A methionine sits on a helix lined with acidic side chains, offering a greasy foothold amid negative charge. It belongs to our target, a response regulatory domain-containing protein from Methylobacteriaceae.

Target sequence: MTREPTSPDTTPAAADLTEGQASEMDRPVILLVEDEALTIMDLGDVLENGGYETVQCASAERALSILQTRPEICGLVTDVELSGRANGFELANSVAEARPELPILIVSGRAAPDPERMPPGARFVSRPCSGEDILEILRELMRR

The starting design, an 80-residue minibinder: SFKMPDLTGASQAEFLVSVNELFFAYLELMNSPDRTPADLKKIKNDFKTMKDMLMKNKNIEPKLKEKLKDYLIKLMKKVQ

Predicted structure:
């Protein structure tokens, strides 16, 4: 008899593993796009302490690639100023075209955005901003 | 792939460029299904080497140096 792959041994032990994992670690996944390491690490800490998991990258091009391969991603947080060919507004508009229901939050050090550059339903926050401000807006976006 | 420069005498701006490069190499590695234990050991050693050079560097504002140190320690723990 071969040791062929079958269903994993999942006897009711799932209750032990599931209780700890499912109730506390099943968190919505946010794609976080920022090309400054300290900034993305700070934002990552804010989101993770606020109950989110994050996937992080430095460019619009990488972000679009990740979104194509990670369907569990259910929101986007992006800076406007990104290295590479496309900025955060261009990223946000590409994402809104491809996944119109995906929540989008744009964060910038600029004082005010040009509203015509933002896709419908996206929100904007200017820096400096608190982590609680970011979390409050993100919660509103994610409940819609 | 990231190659560690000598950062002991680097300007603050040069140091931060290398921090970016190493951190995003780490992100690419952690998103790679093909990563190996040797890859993880190397990047952990790179974080440690960067921290050691940070502590010897005299060109970085003390508040930023403390912040960078704390993040490098955190990253080393995450890699395990």
């Amino acid at each position: 008899m071969t040791r062929e792959p079958t269903s994993p041994d999942t006897t009711p032990a799932a209750a032990d593993l599931t209780e700890g994992q499912a109730s506390e670690m099943d968190r919505p996944v946010i794609l976080l796009v920022e090309d400054e390491a300290l900034t993305i690490m700070d934002l990552g800490d804010v989101l993770e302490n606020g109950g989110y998991e994050t996937v992080q990258c430095a460019s619009a091009e990488r972000a679009l690639s990740i979104l194509q391969t990670r369907p569990e991603i259910c929101g986007l947080v992006t800076d406007v100023e990104l290295s590479g060919r496309a900025n955060g507004f261009e990223l946000a508009n590409s994402v809104a075209e491809a996944r119109p229901e995906l929540p989008i939050l744009i964060v910038s050090g600029r004082a005010a955005p040009d509203p015509e550059r933002m896709p419908p339903g996206a929100r904007f926050v200017s820096r400096p901003c608190s982590g609680e401000d970011i979390l409050e807006i993100l919660r509103e976006l994610m409940r819609r | 792939s990231f190659k560690m420069p000598d950062l002991t005498g680097a300007s603050q701006a040069e140091f931060l460029v290398s921090v970016n490069e190493l951190f995003f190499a780490y992100l690419e590695l952690m998103n790679s299904p093909d990563r190996t234990p040797a890859d993880l050991k190397k990047i952990k050693n790179d974080f440690k080497t960067m921290k050691d050079m940070l502590m010897k560097n005299k060109n970085i504002e003390p508040k930023l140096k403390e912040k960078l140190k704390d993040y490098l320690i955190k990253l080393m723990k995450k890699v395990q």

All structures and binding outcomes here come from computational prediction, with nothing measured.

That methionine is the target's Met41. The binder's first helix lies across target Asp35 to Met41 and reaches Gln56, Ala58 and Arg62, while its third helix faces Leu38, Met41, Asp42 and Asp45. Below, residues numbered 35 to 66 are the target's, and all others are the binder's. Each step mutates the best design so far, the incumbent.

What happens when F23M/Y71V removes an aromatic ring from each of these binder helices?

Result: The pair is predicted to improve binding and becomes the incumbent. Met23 covers target Ala37, Ile40 and Met41, as the phenylalanine did. Val71 gives up hydrogen bonds to Asp42 and Asp45 but stays against Leu38 and Met41, which binder Lys67 and Lys74 now also reach, respectively. Nonpolar contact may offset the lost bonds.

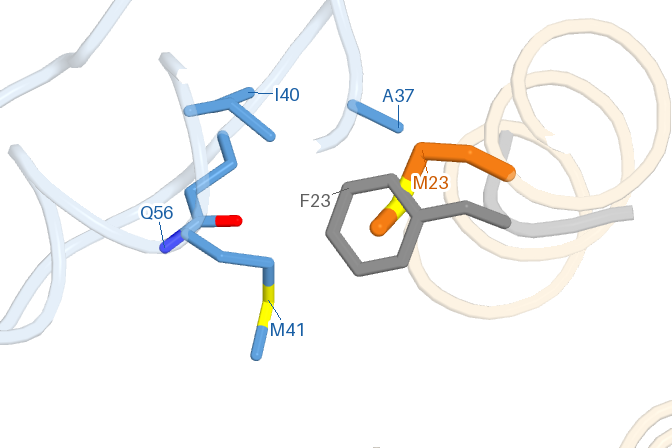
F23M beside target Ala37, Ile40 and Met41, with the old side chain gray, the new orange and target residues blue. Throughout, dashed lines are the polar contacts of just the one model drawn; a bond that most other predictions lack is treated as absent in the text.

How does L27I/V71Y fare, branching one side chain differently and restoring the tyrosine?

Result: Predicted binding is about the same, so the incumbent stays. The pose shifts, and Ile27 trades target Cys57 for Ile40 while keeping Gln56. Tyr71 meets Met41 without recovering its hydrogen bonds.

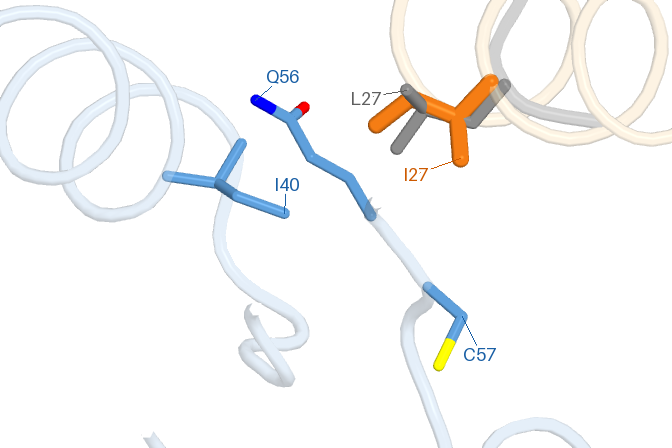
L27I near target Ile40, Gln56 and Cys57, with the old binder laid onto the new pose.

What follows from N20Q/F24P in the first helix?

Result: These mutations are predicted to impair binding severely. Gln20 still bonds to the target's Ala37 backbone, but Pro24 only grazes Asp35, where phenylalanine lay against both Asp35 and Ala58. Proline also lacks the backbone hydrogen a helix uses, which may contribute to the accompanying shift in pose.

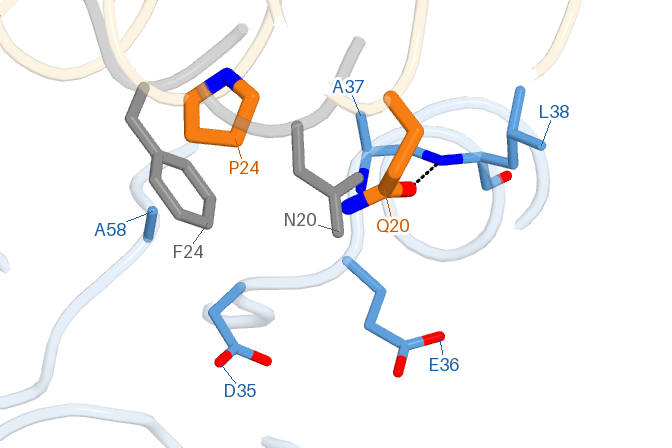
N20Q/F24P opposite target Asp35, Glu36, Ala37 and Ala58.

And if L27D/E28D places two aspartates side by side?

Result: Binding is predicted to be greatly impaired. Asp28 retains the salt bridge to target Arg62, but Asp27 hardly reaches Gln56 and leaves Cys57, and binder Asn31 loses its bond to the Gln56 backbone. A short, charged group probably suits this spot poorly.

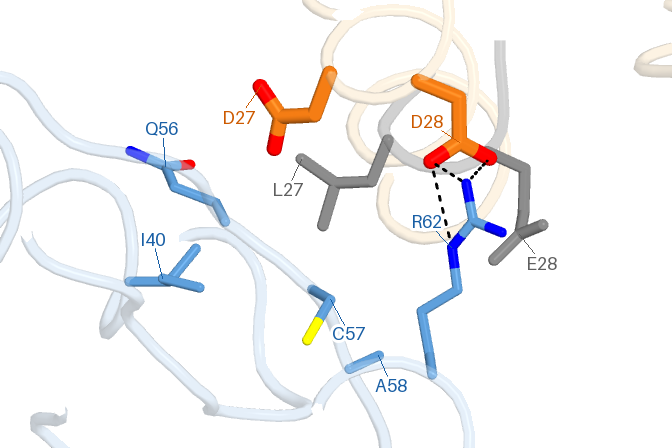
L27D/E28D with target Gln56, Cys57 and Arg62.

What does L68I/K74H do on the third helix?

Result: It is predicted to impair binding. Ile68 keeps contact with target Leu38, and His74 with Met41, but the salt bridge to Asp45 disappears. Histidine, shorter than lysine and mostly neutral, is a plausible cause.

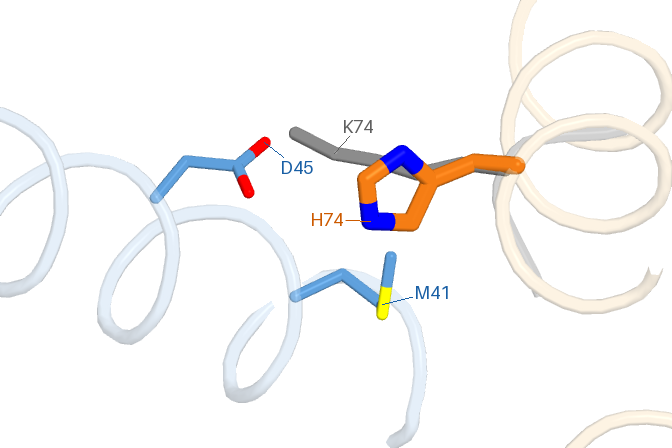
K74H beside target Met41 and Asp45.

What about T8S/L75Y, in a loop and the third helix?

Result: Impaired binding is predicted. Position 8 has no lasting target contact either way. Tyr75 touches target Met41 as leucine did, while binder Met23 loses Met41 and gains Glu36. The larger ring may disturb the fit around the methionine.

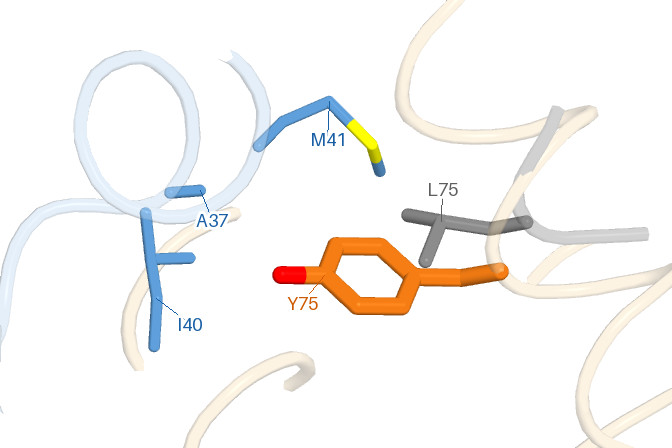
L75Y near target Ala37, Ile40 and Met41.

Where does M23Y/L68V lead, enlarging one side chain and shrinking another?

Result: This variant is predicted to improve binding and takes over as incumbent. Tyr23 keeps target Ala37, Ile40 and Met41 and adds a hydrogen bond to Gln56, while binder Phe24 gains Ile40 and Cys57. These gains may outweigh Val68's faint contact with Leu38 and the loss of Asn31's bond.

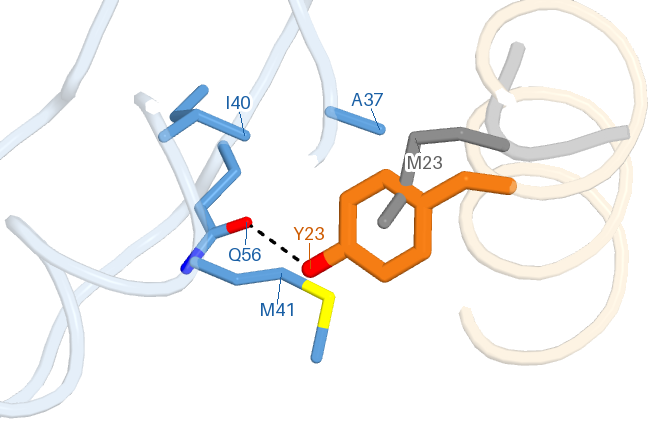
M23Y among target Ala37, Ile40, Met41 and Gln56.

How does the first helix respond to N20M/E28D?

Result: The pair is predicted to impair binding sharply. Asn20 bonds to the target backbone at Asp35 and Ala37, whereas Met20 merely rests against Ala37. Since Asp28 still pairs with Arg62, the missing amide is the likelier explanation.

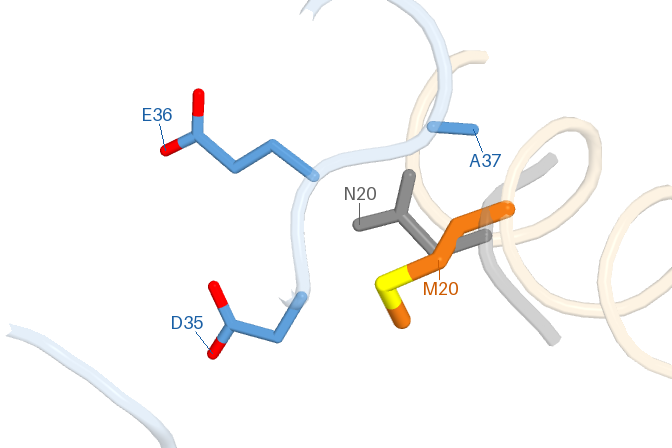
N20M opposite target Asp35, Glu36 and Ala37.

Suppose Y23F/V71Y brings back both starting aromatics: what then?

Result: The step is predicted to impair binding. Phe23 keeps its nonpolar contacts but cannot bond to target Gln56. Tyr71 gains hydrogen bonds to Asp42 and Asp45 yet leaves Leu38, as does binder Lys67. The new bonds apparently fail to cover the losses.

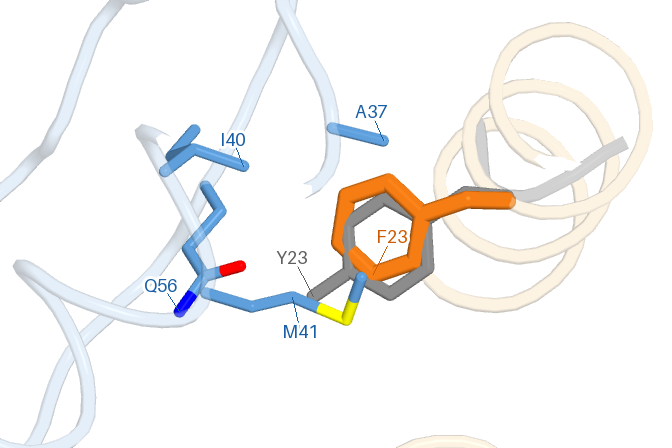
Y23F beside target Ile40, Met41 and Gln56.

What comes of N20Q/L27I, which preserves each side chain's chemical class?

Result: A large impairment of binding is predicted. Ile27 still meets target Gln56. Gln20, one carbon longer than asparagine, keeps the backbone bond to Ala37 but loses the one to Asp35, suggesting that the amide's reach matters.

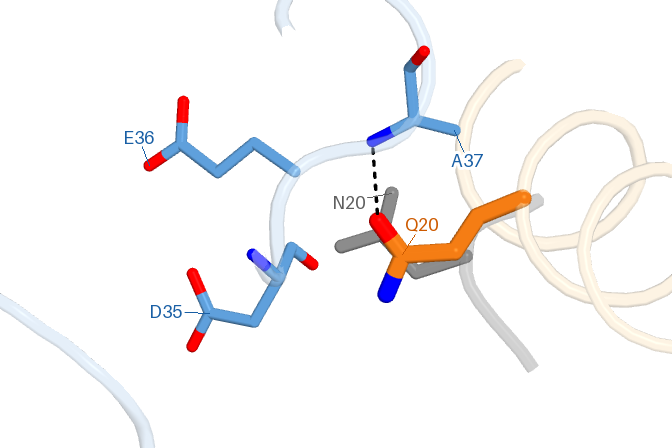
N20Q facing target Asp35, Glu36 and Ala37.

What if Y23F/F24M alters the neighbouring rings together?

Result: Binding is predicted to be impaired. Phe23 forfeits the hydrogen bond to target Gln56, and Met24 keeps only Ala58 from a patch that included Asp35, Ile40 and Cys57. Either loss could be responsible.

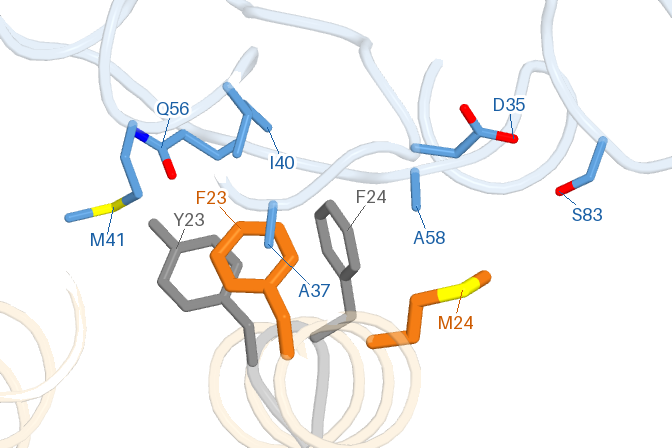
Y23F/F24M with target Asp35, Ile40, Gln56 and Ala58.

What is the effect of F15Y/V19F, earlier in the first helix?

Result: Predicted binding is essentially unchanged, and the incumbent remains. Position 15 makes no stable target contact. Phe19 lies against target Ala37 and Leu38, where valine only brushed Ala37, but binder Lys67 loses Leu38 and Leu75 loses Met41, perhaps cancelling the gain.

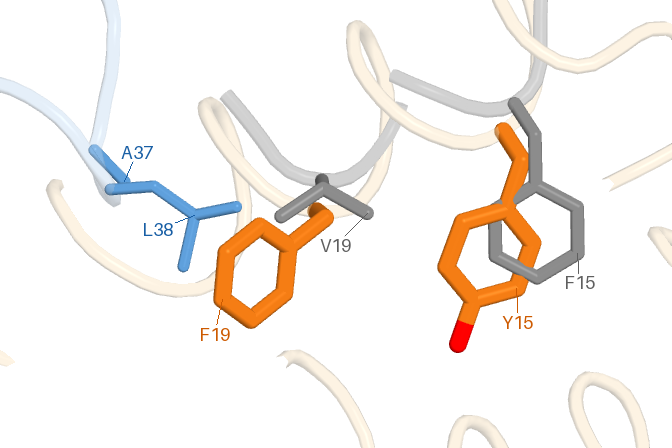
F15Y/V19F shown with target Ala37 and Leu38.

How do the two leucines of V19L/E28L compare?

Result: The prediction is about level with the incumbent, which stays. In a shifted pose, Leu19 reaches target Leu38, and Leu28 leans on Arg62 in place of the salt bridge. That charge pair may be dispensable, or the new contacts may compensate.

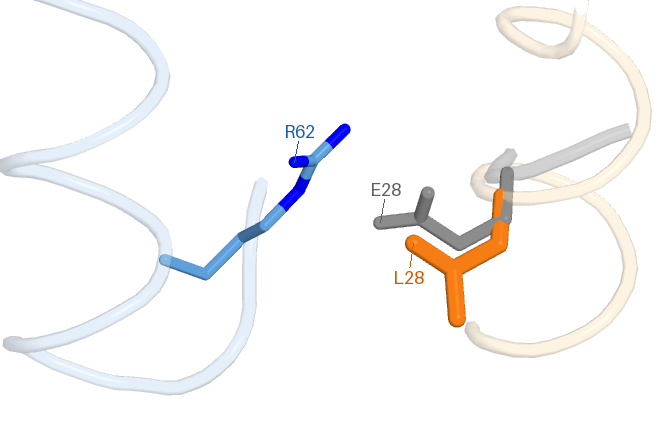
E28L beside target Arg62.

And V19L/Y23M, which returns methionine to position 23?

Result: Little change in binding is predicted, so neither mutation is kept. Met23 holds the same nonpolar patch without the bond to target Gln56, and binder Asn20 loses its Asp35 bond. Leu19's contacts with Ala37 and Leu38, plus Asn31's recovered bond, may balance this.

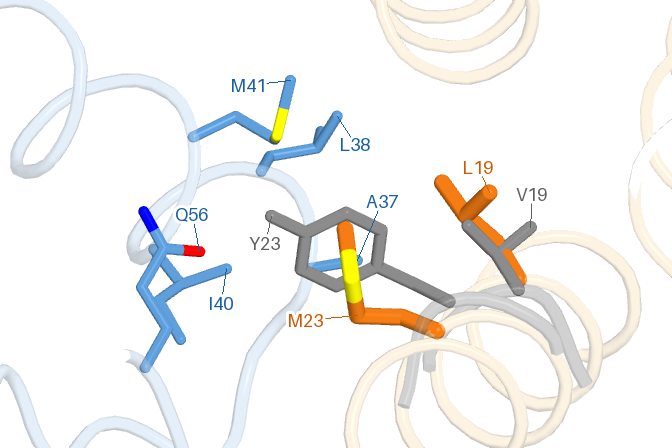
V19L/Y23M near target Ala37, Leu38, Met41 and Gln56.

What do the small hydroxyl side chains of N20S/Y23T bring?

Result: They are predicted to impair binding heavily. Ser20 bonds to the target's Ala37 backbone but misses Asp35. Thr23 retains only Ala37, abandoning Ile40, Met41 and Gln56. Both seem too short to span their sites.

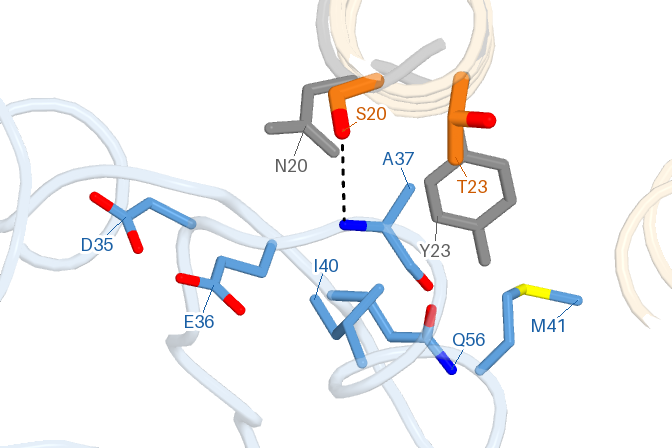
N20S/Y23T opposite target Asp35, Ala37, Ile40 and Met41.

How does L27V/V68L/V71Y play out across both helices?

Result: The trio is predicted to improve binding and becomes the incumbent. Val27 still touches target Gln56. Tyr71 leaves Leu38 but bonds to Asp42, Asp45 and the backbone of Met41 and Asp42, while Leu68 makes fuller contact with Leu38. Unlike in earlier steps, Tyr71 now accompanies Tyr23, which may matter, though no mutation can take sole credit.

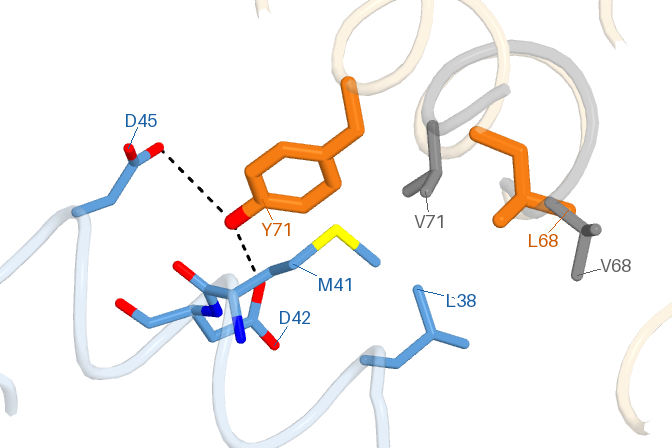
V68L/V71Y against target Leu38, Met41, Asp42 and Asp45.

What happens with N20Y/Y23S/N31S along the first helix?

Result: These mutations are predicted to impair binding drastically. They replace side chains that bond to target Asp35, Ala37 and Gln56, including the ring covering Ile40 and Met41. The variant cannot be placed reliably on the target, so there are no new contacts to interpret.

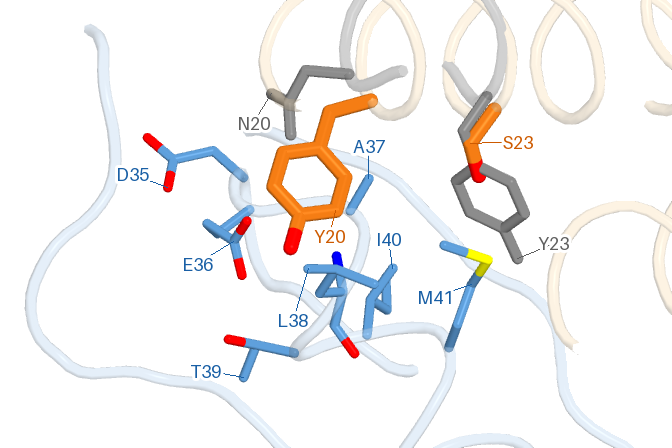
N20Y/Y23S near target Asp35, Ala37, Ile40 and Met41, with the variant laid onto the incumbent's pose.

The best design overall is the incumbent produced by L27V/V68L/V71Y: SFKMPDLTGASQAEFLVSVNELYFAYVELMNSPDRTPADLKKIKNDFKTMKDMLMKNKNIEPKLKEKLKDYLIKLMKKVQ

It differs from the start only by F23Y/L27V, yet is predicted to bind far better, with a confidently modelled interface.

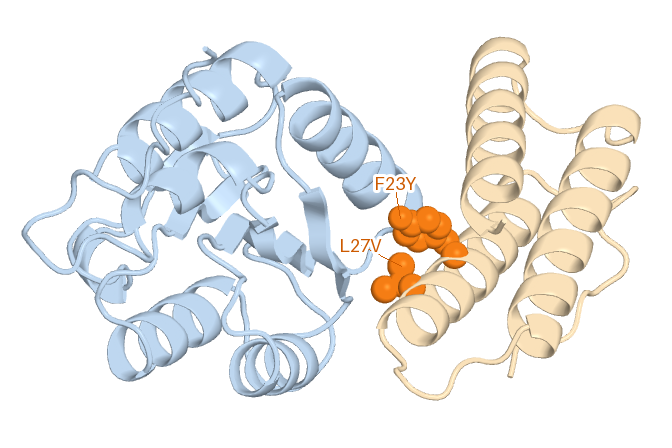
The final complex, target pale blue and binder pale orange, with the side chains changed by F23Y/L27V as orange spheres.

What, then, does this target want? On the binder's first helix, the predictions favor Asn20, whose short amide reaches the target backbone at Asp35 and Ala37. Every replacement, always made alongside other mutations, fares far worse. They favor a large side chain at 23 over Ala37, Ile40 and Met41, especially tyrosine with its bond to Gln56, followed by a ring at 24 and a nonpolar residue at 27. Glu28 pairs with Arg62, though its charge seems negotiable.

On the third helix, the favored arrangement sets Leu68 against target Leu38, Tyr71 across Met41 toward the aspartates, and Lys67, Lys74 and Lys78 opposite Asp42, Asp45 and Glu48. Tyr71's value depends on the accompanying residues, and valine also serves there. Although no step isolates a single mutation, the predictions argue against replacing Asn20, and against small polar residues at 23, proline at 24, aspartate at 27, histidine at 74 and tyrosine at 75.